Q: The target is trafficking protein particle complex subunit 6A from Sciuridae: MADAVLFEFLHTEMVAELWTPDPDPGSGGQKTCPSVLESMGFRVGQALGERLPRDTPAFREELDVLKFLCKDLWVAVFQKQMDGLRTNHQGTYVLQDNSFPLLVPMASGLQYLEEAPKFLAFTCGLLCGALHTLGFQSLVTASVAALPACKFQVVIQKP

The starting nanobody is: EVQLVESGGGLVQPGGSLRLSCAASGRVLRNAPMAWYRQAPGKGRELVAGIGYFDRTDYADSVKGRFTISRDNAKNTLYLQMNSLRPEDTAVYYCAASAEYVYGADSFSEGYFDYWGQGTLVTVSS

Predicted structure:
């Protein structure tokens, strides 16, 4: 209970202090770099991917890993499960959260919807990092049509 | 319901310039992702340029330095300035818009765009 509120406040302050629209805007010829928030999330996700599966049966297939993210990992971080998991069975997965805790405080106006992407960067990194530790390279993209719901698209890449 | 209408296409000589416009009608999210795609004869549709949240832009390698994407949220209009045109730029150019705000490395993939225009033909030929 108190830990969830502390994380939400900390995350809000992290977004306020660390968000930049283009983490490498003037490097000329360099590829797009992850934001600081996404990089921090990646490292936290790596650690969670190491710790949490120790109490879980071995994964039999790729979908089992995505189910673990939606259930066990989400409960560990956000005290809830994701609301949906869909797949095209070709390595693309969509994870749905209809009331995402990091977006709930801002759910009161249309002007806050434009700010929503900032609040998804850390969690995109978190998912990517957890998948990396579990043996998968991925691209994670988040989208918001209406607060406080969001979707995370995970594309598992071939090594 | 959103409708996208492209204009500004035409016939131009190599080295020439064109400016494409895409007028959006209906409710388009302010600052949400928009993009230009193109489809050359006998080829698949490919991303040319995207513009997203905080006016982040991305360009296909084949057009970097020659094409510039921009938008005017007040006029609900997307632009593509095409300079130094080459014959390989010949294609039907499509405007696309997302119904959602998107964050991530793959923000301009075709699947994130909910609305598509009918296209405007650009022919680059001597």
């Amino acid at each position: 209970m108190a830990d969830a509120v502390l994380f939400e406040f900390l995350h809000t302050e992290m977004v306020a202090e660390l968000w930049t629209p283009d983490p490498d805007p003037g490097s000329g010829g360099q590829k797009t770099c992850p934001s600081v928030l996404e990089s921090m999330g990646f490292r936290v996700g790596q650690a969670l991917g190491e710790r949490l599966p120790r109490d879980t049966p071995a994964f039999r297939e790729e979908l089992d890993v995505l189910k673990f993210l939606c259930k066990d990992l989400w409960v560990a971080v956000f005290q809830k499960q994701m609301d949906g998991l869909r797949t095209n069975h070709q390595g693309t997965y969509v994870l749905q959260d209809n009331s995402f805790p990091l977006l709930v405080p801002m759910a009161s106006g249309l002007q806050y919807l434009e700010e929503a992407p900032k609040f998804l960067a850390f969690t995109c990194g978190l998912l990517c990092g957890a998948l990396h530790t579990l043996g998968f390279q991925s691209l994670v993209t988040a989208s918001v049509a209406a607060l406080p719901a969001c979707k995370f698209q995970v594309v598992i890449q071939k090594p | 319901e959103v409708q996208l209408v492209e204009s500004g296409g035409g016939l131009v000589q190599p080295g020439g310039s064109l400016r494409l416009s895409c007028a959006a009608s209906g409710r388009v999210l302010r600052n949400a992702p928009m993009a230009w795609y193109r489809q050359a004869p006998g080829k698949g549709r490919e991303l040319v340029a995207g513009i997203g949240y905080f006016d982040r832009t991305d360009y296909a390698d084949s057009v970097k330095g020659r094409f510039t994407i921009s938008r005017d949220n007040a006029k609900n209009t997307l632009y593509l300035q095409m300079n130094s045109l080459r014959p390989e730029d010949t294609a039907v150019y499509y405007c696309a818009a997302s119904a959602e705000y998107v964050y991530g490395a793959d923000s301009f993939s075709e699947g994130y765009f909910d609305y598509w225009g009918q296209g405007t033909l650009v022919t680059v030929s001597s």

A: All structures and outcomes here are computed from models of the complex, and none is measured.

Q: Numbering straight along each chain, what does Y101I in the binder's CDR3 do?

A: It ranks far better and becomes the incumbent, the design that later edits build on. With Tyr101, the binder cannot be placed reliably on the target. Ile101 settles against the target's helical residues Leu113, Glu114 and Pro117, and its backbone hydrogen-bonds to that of Val144 in a target strand. The site probably suits a compact aliphatic side chain better than a bulky ring.

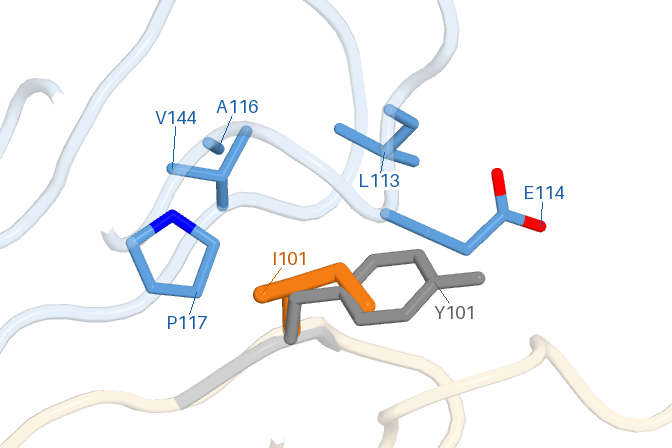
Y101I, with the old side chain in gray, the new one in orange, and target residues including Leu113, Pro117 and Val144 in blue. In every panel, a dashed line is a polar contact in that particular model; the discussion ignores those that don't recur across predictions.

Q: How does Y53A/S107A fare?

A: This step is predicted to stabilize the complex, and both edits are kept. In CDR2, Tyr53 touches the target's Trp19 and Pro117, while Ala53 retains only Pro117. Position 107 in CDR3 just grazes target Thr141 either way. Elsewhere, the binder's Phe54, Tyr103 and Ala105 gain packing against the target's Pro117, Leu120 and Leu139, respectively. Removing the ring may let these residues settle, though neither edit can be credited alone.

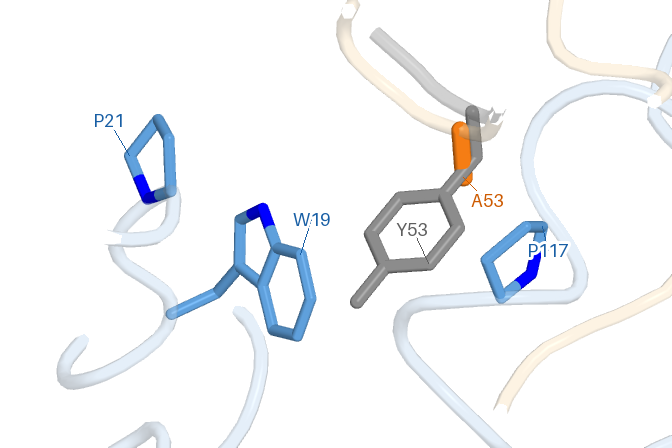
Y53A beside target Trp19, Pro21 and Pro117.

Q: What about I101L?

A: It ranks about the same, so Ile101 stays. Leucine meets the same three helical target residues and keeps the backbone bond to Val144, as seems reasonable for a hydrophobic side chain of equal size.

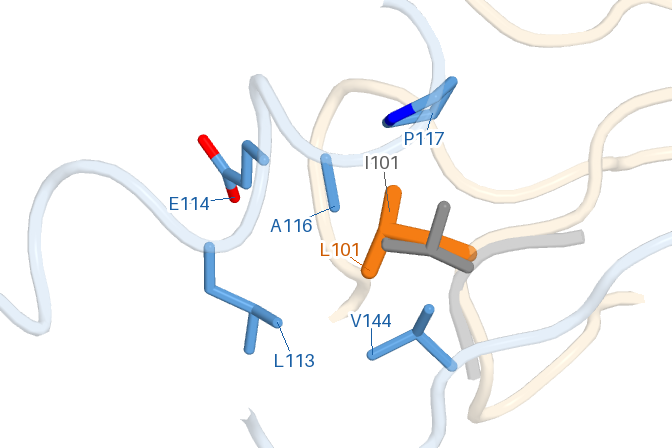
I101L among target Leu113, Glu114, Pro117 and Val144.

Q: What happens with Y103N/D106Q, both in CDR3?

A: The pair ranks far worse and is dropped. In the incumbent, Tyr103 lies against the target's Trp19, Glu38, Pro117, Leu120, Ala121 and Cys124, hydrogen-bonds to Glu38 and pairs backbones with Ala142. Binder Asp106 makes a backbone hydrogen bond to target Thr141. After the edits, the model finds no dependable arrangement of the complex. Small, polar asparagine probably cannot replace the ring's broad packing, but the step does not separate the two edits.

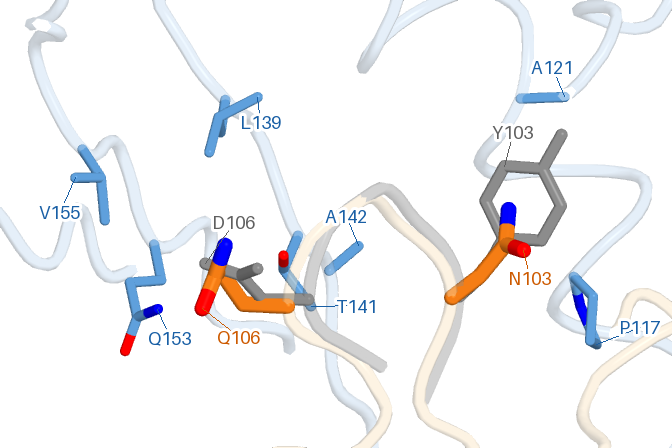
Y103N/D106Q with target Pro117, Ala121, Leu139, Thr141 and Ala142.

Q: And V102L, in the same loop?

A: It is predicted to destabilize the complex greatly, so Val102 remains. Valine only brushes the target strand at Thr141, Ala142 and Ser143. Leucine packs against Ser143, and binder Glu100 gains a hydrogen bond to that serine, so the contacts do not explain the loss. One possibility is that beta-branched valine better supports the extended backbone with which its two neighbors bond to the strand.

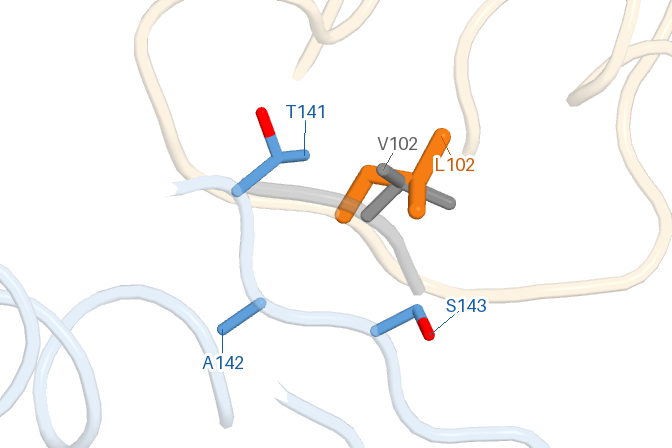
V102L alongside target Thr141, Ala142 and Ser143.

Q: Where does N31K/F54L rank?

A: It ranks worse, and the incumbent stands. In CDR1, Asn31 hydrogen-bonds to the backbone of target Glu114, whereas Lys31 only rests against that residue. In CDR2, Phe54 spans the target's Trp19, Pro117 and Lys118, but Leu54 reaches just Trp19. Binder Tyr103 also loses contact with target Leu120. The missing bond, the smaller packing surface or both could be responsible.

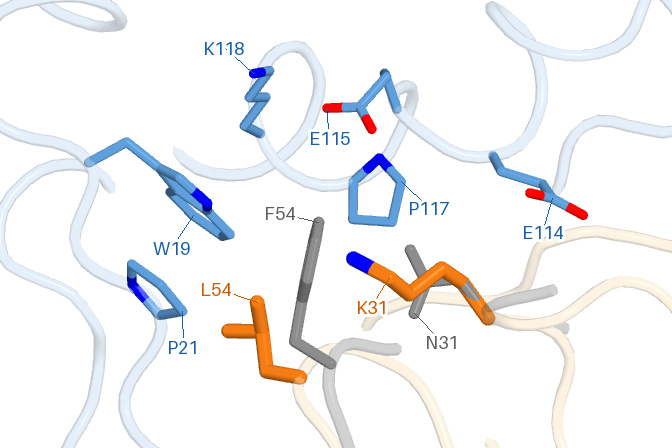
N31K/F54L near target Trp19, Glu114, Pro117 and Lys118.

Q: What does D106L do?

A: It ranks better and gives a new incumbent. Leu106 preserves the aspartate's backbone hydrogen bond to target Thr141 and adds packing against Leu139 and Val155 on the target's strands. That nonpolar patch is probably a poor neighbor for a charged carboxylate and a comfortable one for leucine.

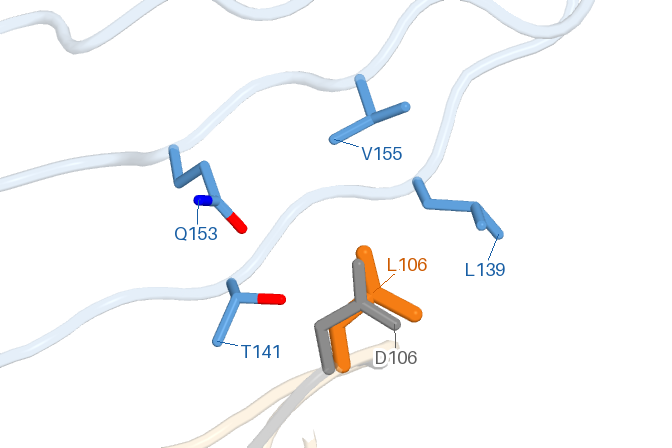
D106L with target Leu139, Thr141, Gln153 and Val155.

Q: How about Y103R/L106Y?

A: A large destabilization is predicted, and neither edit is kept. Arg103 forms salt bridges with the target's Asp22 and Glu38 and still touches Pro117 and Ala121, but lacks the tyrosine's packing against Glu38 and Leu120. Tyr106 makes the same contacts as leucine, while binder Ala105 loses its backbone bond to target Val140. Salt bridges may be a poor exchange for a well-seated ring, or the added bulk at 106 may disturb the strand pairing.

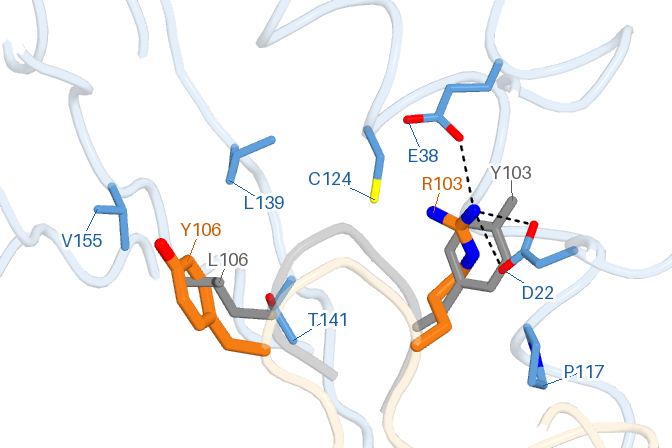
Y103R/L106Y with target Asp22, Glu38, Pro117, Leu139 and Val155.

Q: What comes of R30S/E100K?

A: The ranking is essentially unchanged, and the incumbent stays. In CDR1, Ser30 gives up the arginine's salt bridge and packing with target Glu114, but keeps the backbone hydrogen bond and adds another hydrogen bond to it. In CDR3, Glu100 touches target Val144 and Ala145, and Lys100 only Ala145. Neither original charge appears essential, unless the two effects cancel.

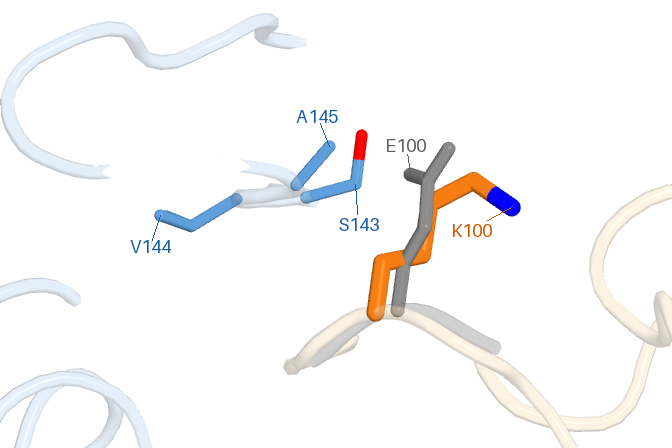
E100K next to target Ser143, Val144 and Ala145.

Q: And N31G/I101L?

A: This step ranks about level with the incumbent and is not carried forward. Gly31 loses the asparagine's bond to the backbone of target Glu114 and makes no lasting contact. Leu101 keeps the isoleucine's contacts and here also reaches Glu114. Since I101L alone is neutral, the Asn31 bond seems dispensable.

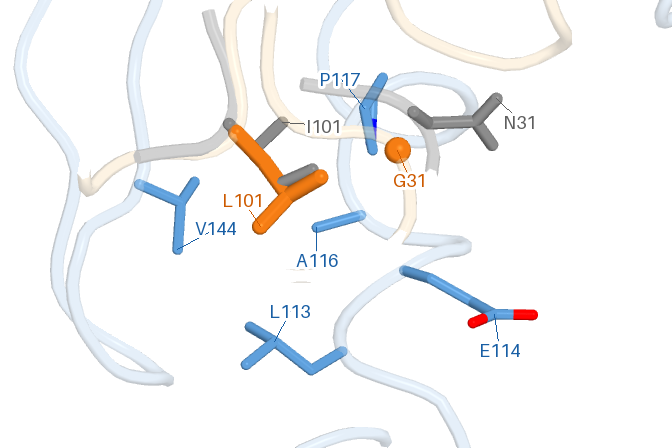
N31G/I101L with target Leu113, Glu114, Pro117 and Val144.

Q: What is the prediction for L29F/D58N?

A: The pair is predicted to destabilize the complex and is set aside. Phe29 in CDR1 lies against target Leu113 and Glu114 just as Leu29 does, and position 58 in CDR2 has no persistent target contact as either residue. The contacts do not reveal why the design suffers or which edit is responsible.

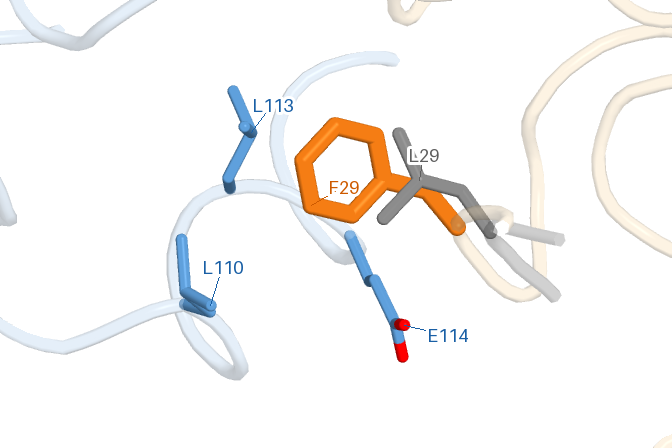
L29F beside target Leu110, Leu113 and Glu114.

Q: How does F54Y/Y59D, in CDR2, compare?

A: It makes no appreciable difference, so the incumbent holds. Tyr54 keeps the phenylalanine's contacts with target Trp19 and Pro117 and also reaches Pro21 and Lys118. Asp59 skims target Gly28 and Gly29, where Tyr59 has no regular contact. Either ring seems acceptable at 54, and extra contacts need not lift the ranking.

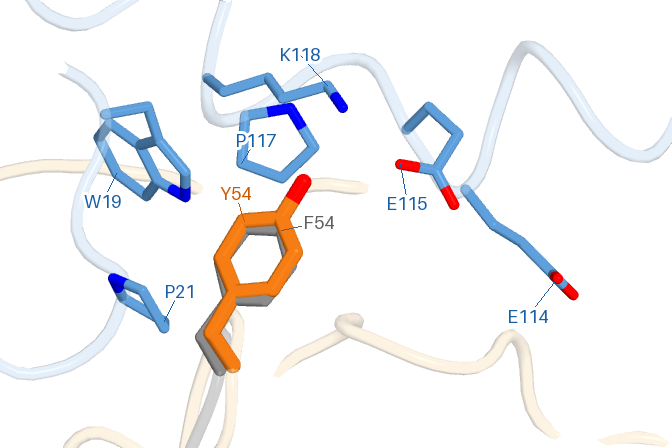
F54Y among target Trp19, Pro21, Pro117 and Lys118.

Q: What about I101L/L106Q?

A: It ranks about the same and is not adopted. Leu101 again preserves the isoleucine's contacts. Gln106 keeps the packing against target Leu139 and the backbone bond to Thr141, and trades contact with Val155 for a hydrogen bond to Gln153. Because neutral glutamine serves about as well as leucine, the gain from D106L may owe as much to shedding the charge as to adding hydrophobic surface.

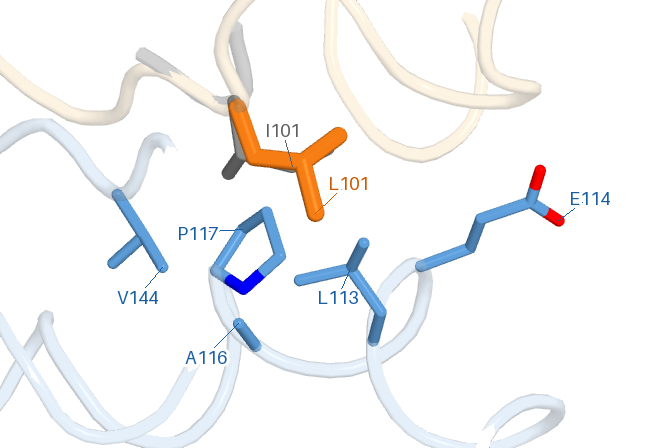
I101L with target Leu113, Glu114, Ala116, Pro117 and Val144.

Q: What does I101V do?

A: It ranks far worse, and Ile101 is retained. Valine still touches target Leu113 and Pro117 and keeps the backbone bond to Val144, so its partners do not account for the drop. With leucine tolerated and tyrosine strongly disfavored, the likely reading is a narrow size preference, in which one carbon fewer leaves the site underfilled.

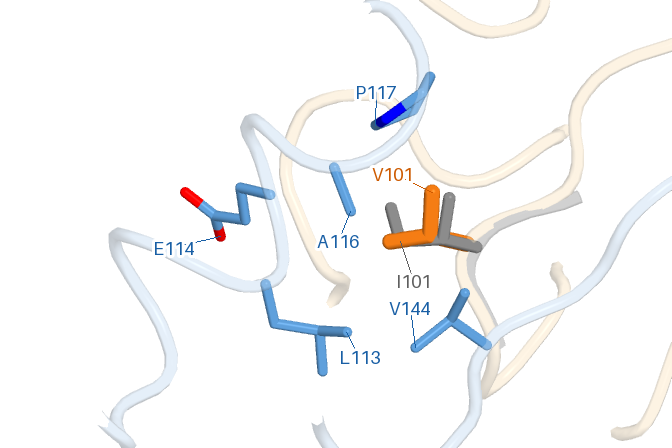
I101V facing target Leu113, Pro117 and Val144.

Q: And R30S/G111K?

A: This step is predicted to stabilize the complex and becomes the incumbent. Ser30 again exchanges a salt bridge and packing with target Glu114 for a hydrogen bond. In CDR3, Gly111 has no stable contact, whereas Lys111 hydrogen-bonds to target Gln153, which binder Tyr112 releases. The binder's Asn31 and Tyr103 gain packing against target Glu114 and Cys124, respectively, and its Arg56 gains a hydrogen bond to target Ser35. R30S brings no gain alongside E100K, which hints at Lys111, but no variant isolates it.

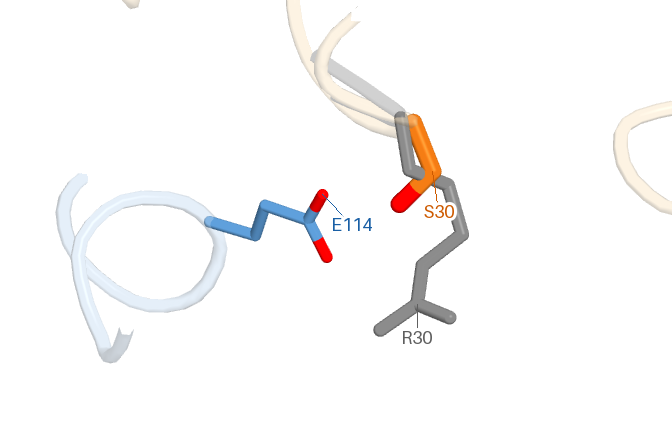
R30S beside target Glu114.

Q: Which design ranks best overall?

A: The one carrying R30S/Y53A/Y101I/D106L/S107A/G111K, which ranks far better than the start and has a confidently modeled interface. Its sequence is: EVQLVESGGGLVQPGGSLRLSCAASGRVLSNAPMAWYRQAPGKGRELVAGIGAFDRTDYADSVKGRFTISRDNAKNTLYLQMNSLRPEDTAVYYCAASAEIVYGALAFSEKYFDYWGQGTLVTVSS

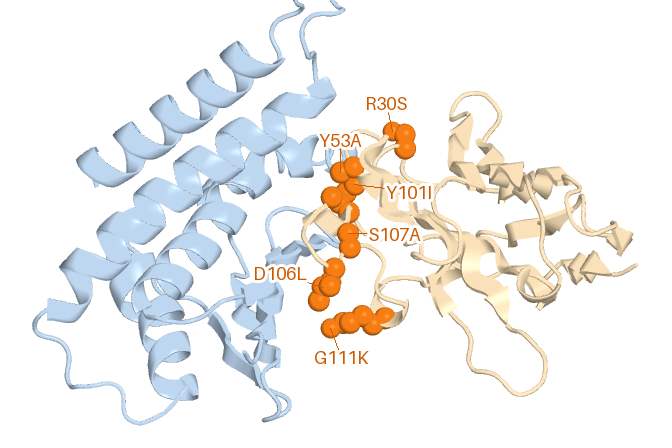
The whole final complex, with the target in pale blue, the binder in pale orange, and side chains that differ from the start as orange spheres.

Q: What does this target want from a binder?

A: The predictions favor a CDR3 whose backbone bonds along the target strand from Val140 to Val144 while its side chains cover the nearby helices. That means isoleucine or leucine at binder position 101, valine at 102, and tyrosine at 103, reaching target Glu38, Pro117 and Leu120. At 106 they favor uncharged leucine or glutamine beside target Leu139.

Around this core, they favor an aromatic ring at binder position 54 against target Trp19 and Pro117, with Leu29 and a hydrogen-bonding residue at 30 meeting target Glu114. The binder's Ala53, Ala107 and Lys111 also belong to the best design, though each is supported only as part of a pair.

The predictions argue most clearly against tyrosine or valine at 101, leucine at 102 and, less strongly, aspartate at 106. Paired edits also counsel against replacing Tyr103 with asparagine or arginine, and against N31K/F54L and L29F/D58N. Overall, they appear to reward a close fit in CDR3 more than added contacts or salt bridges.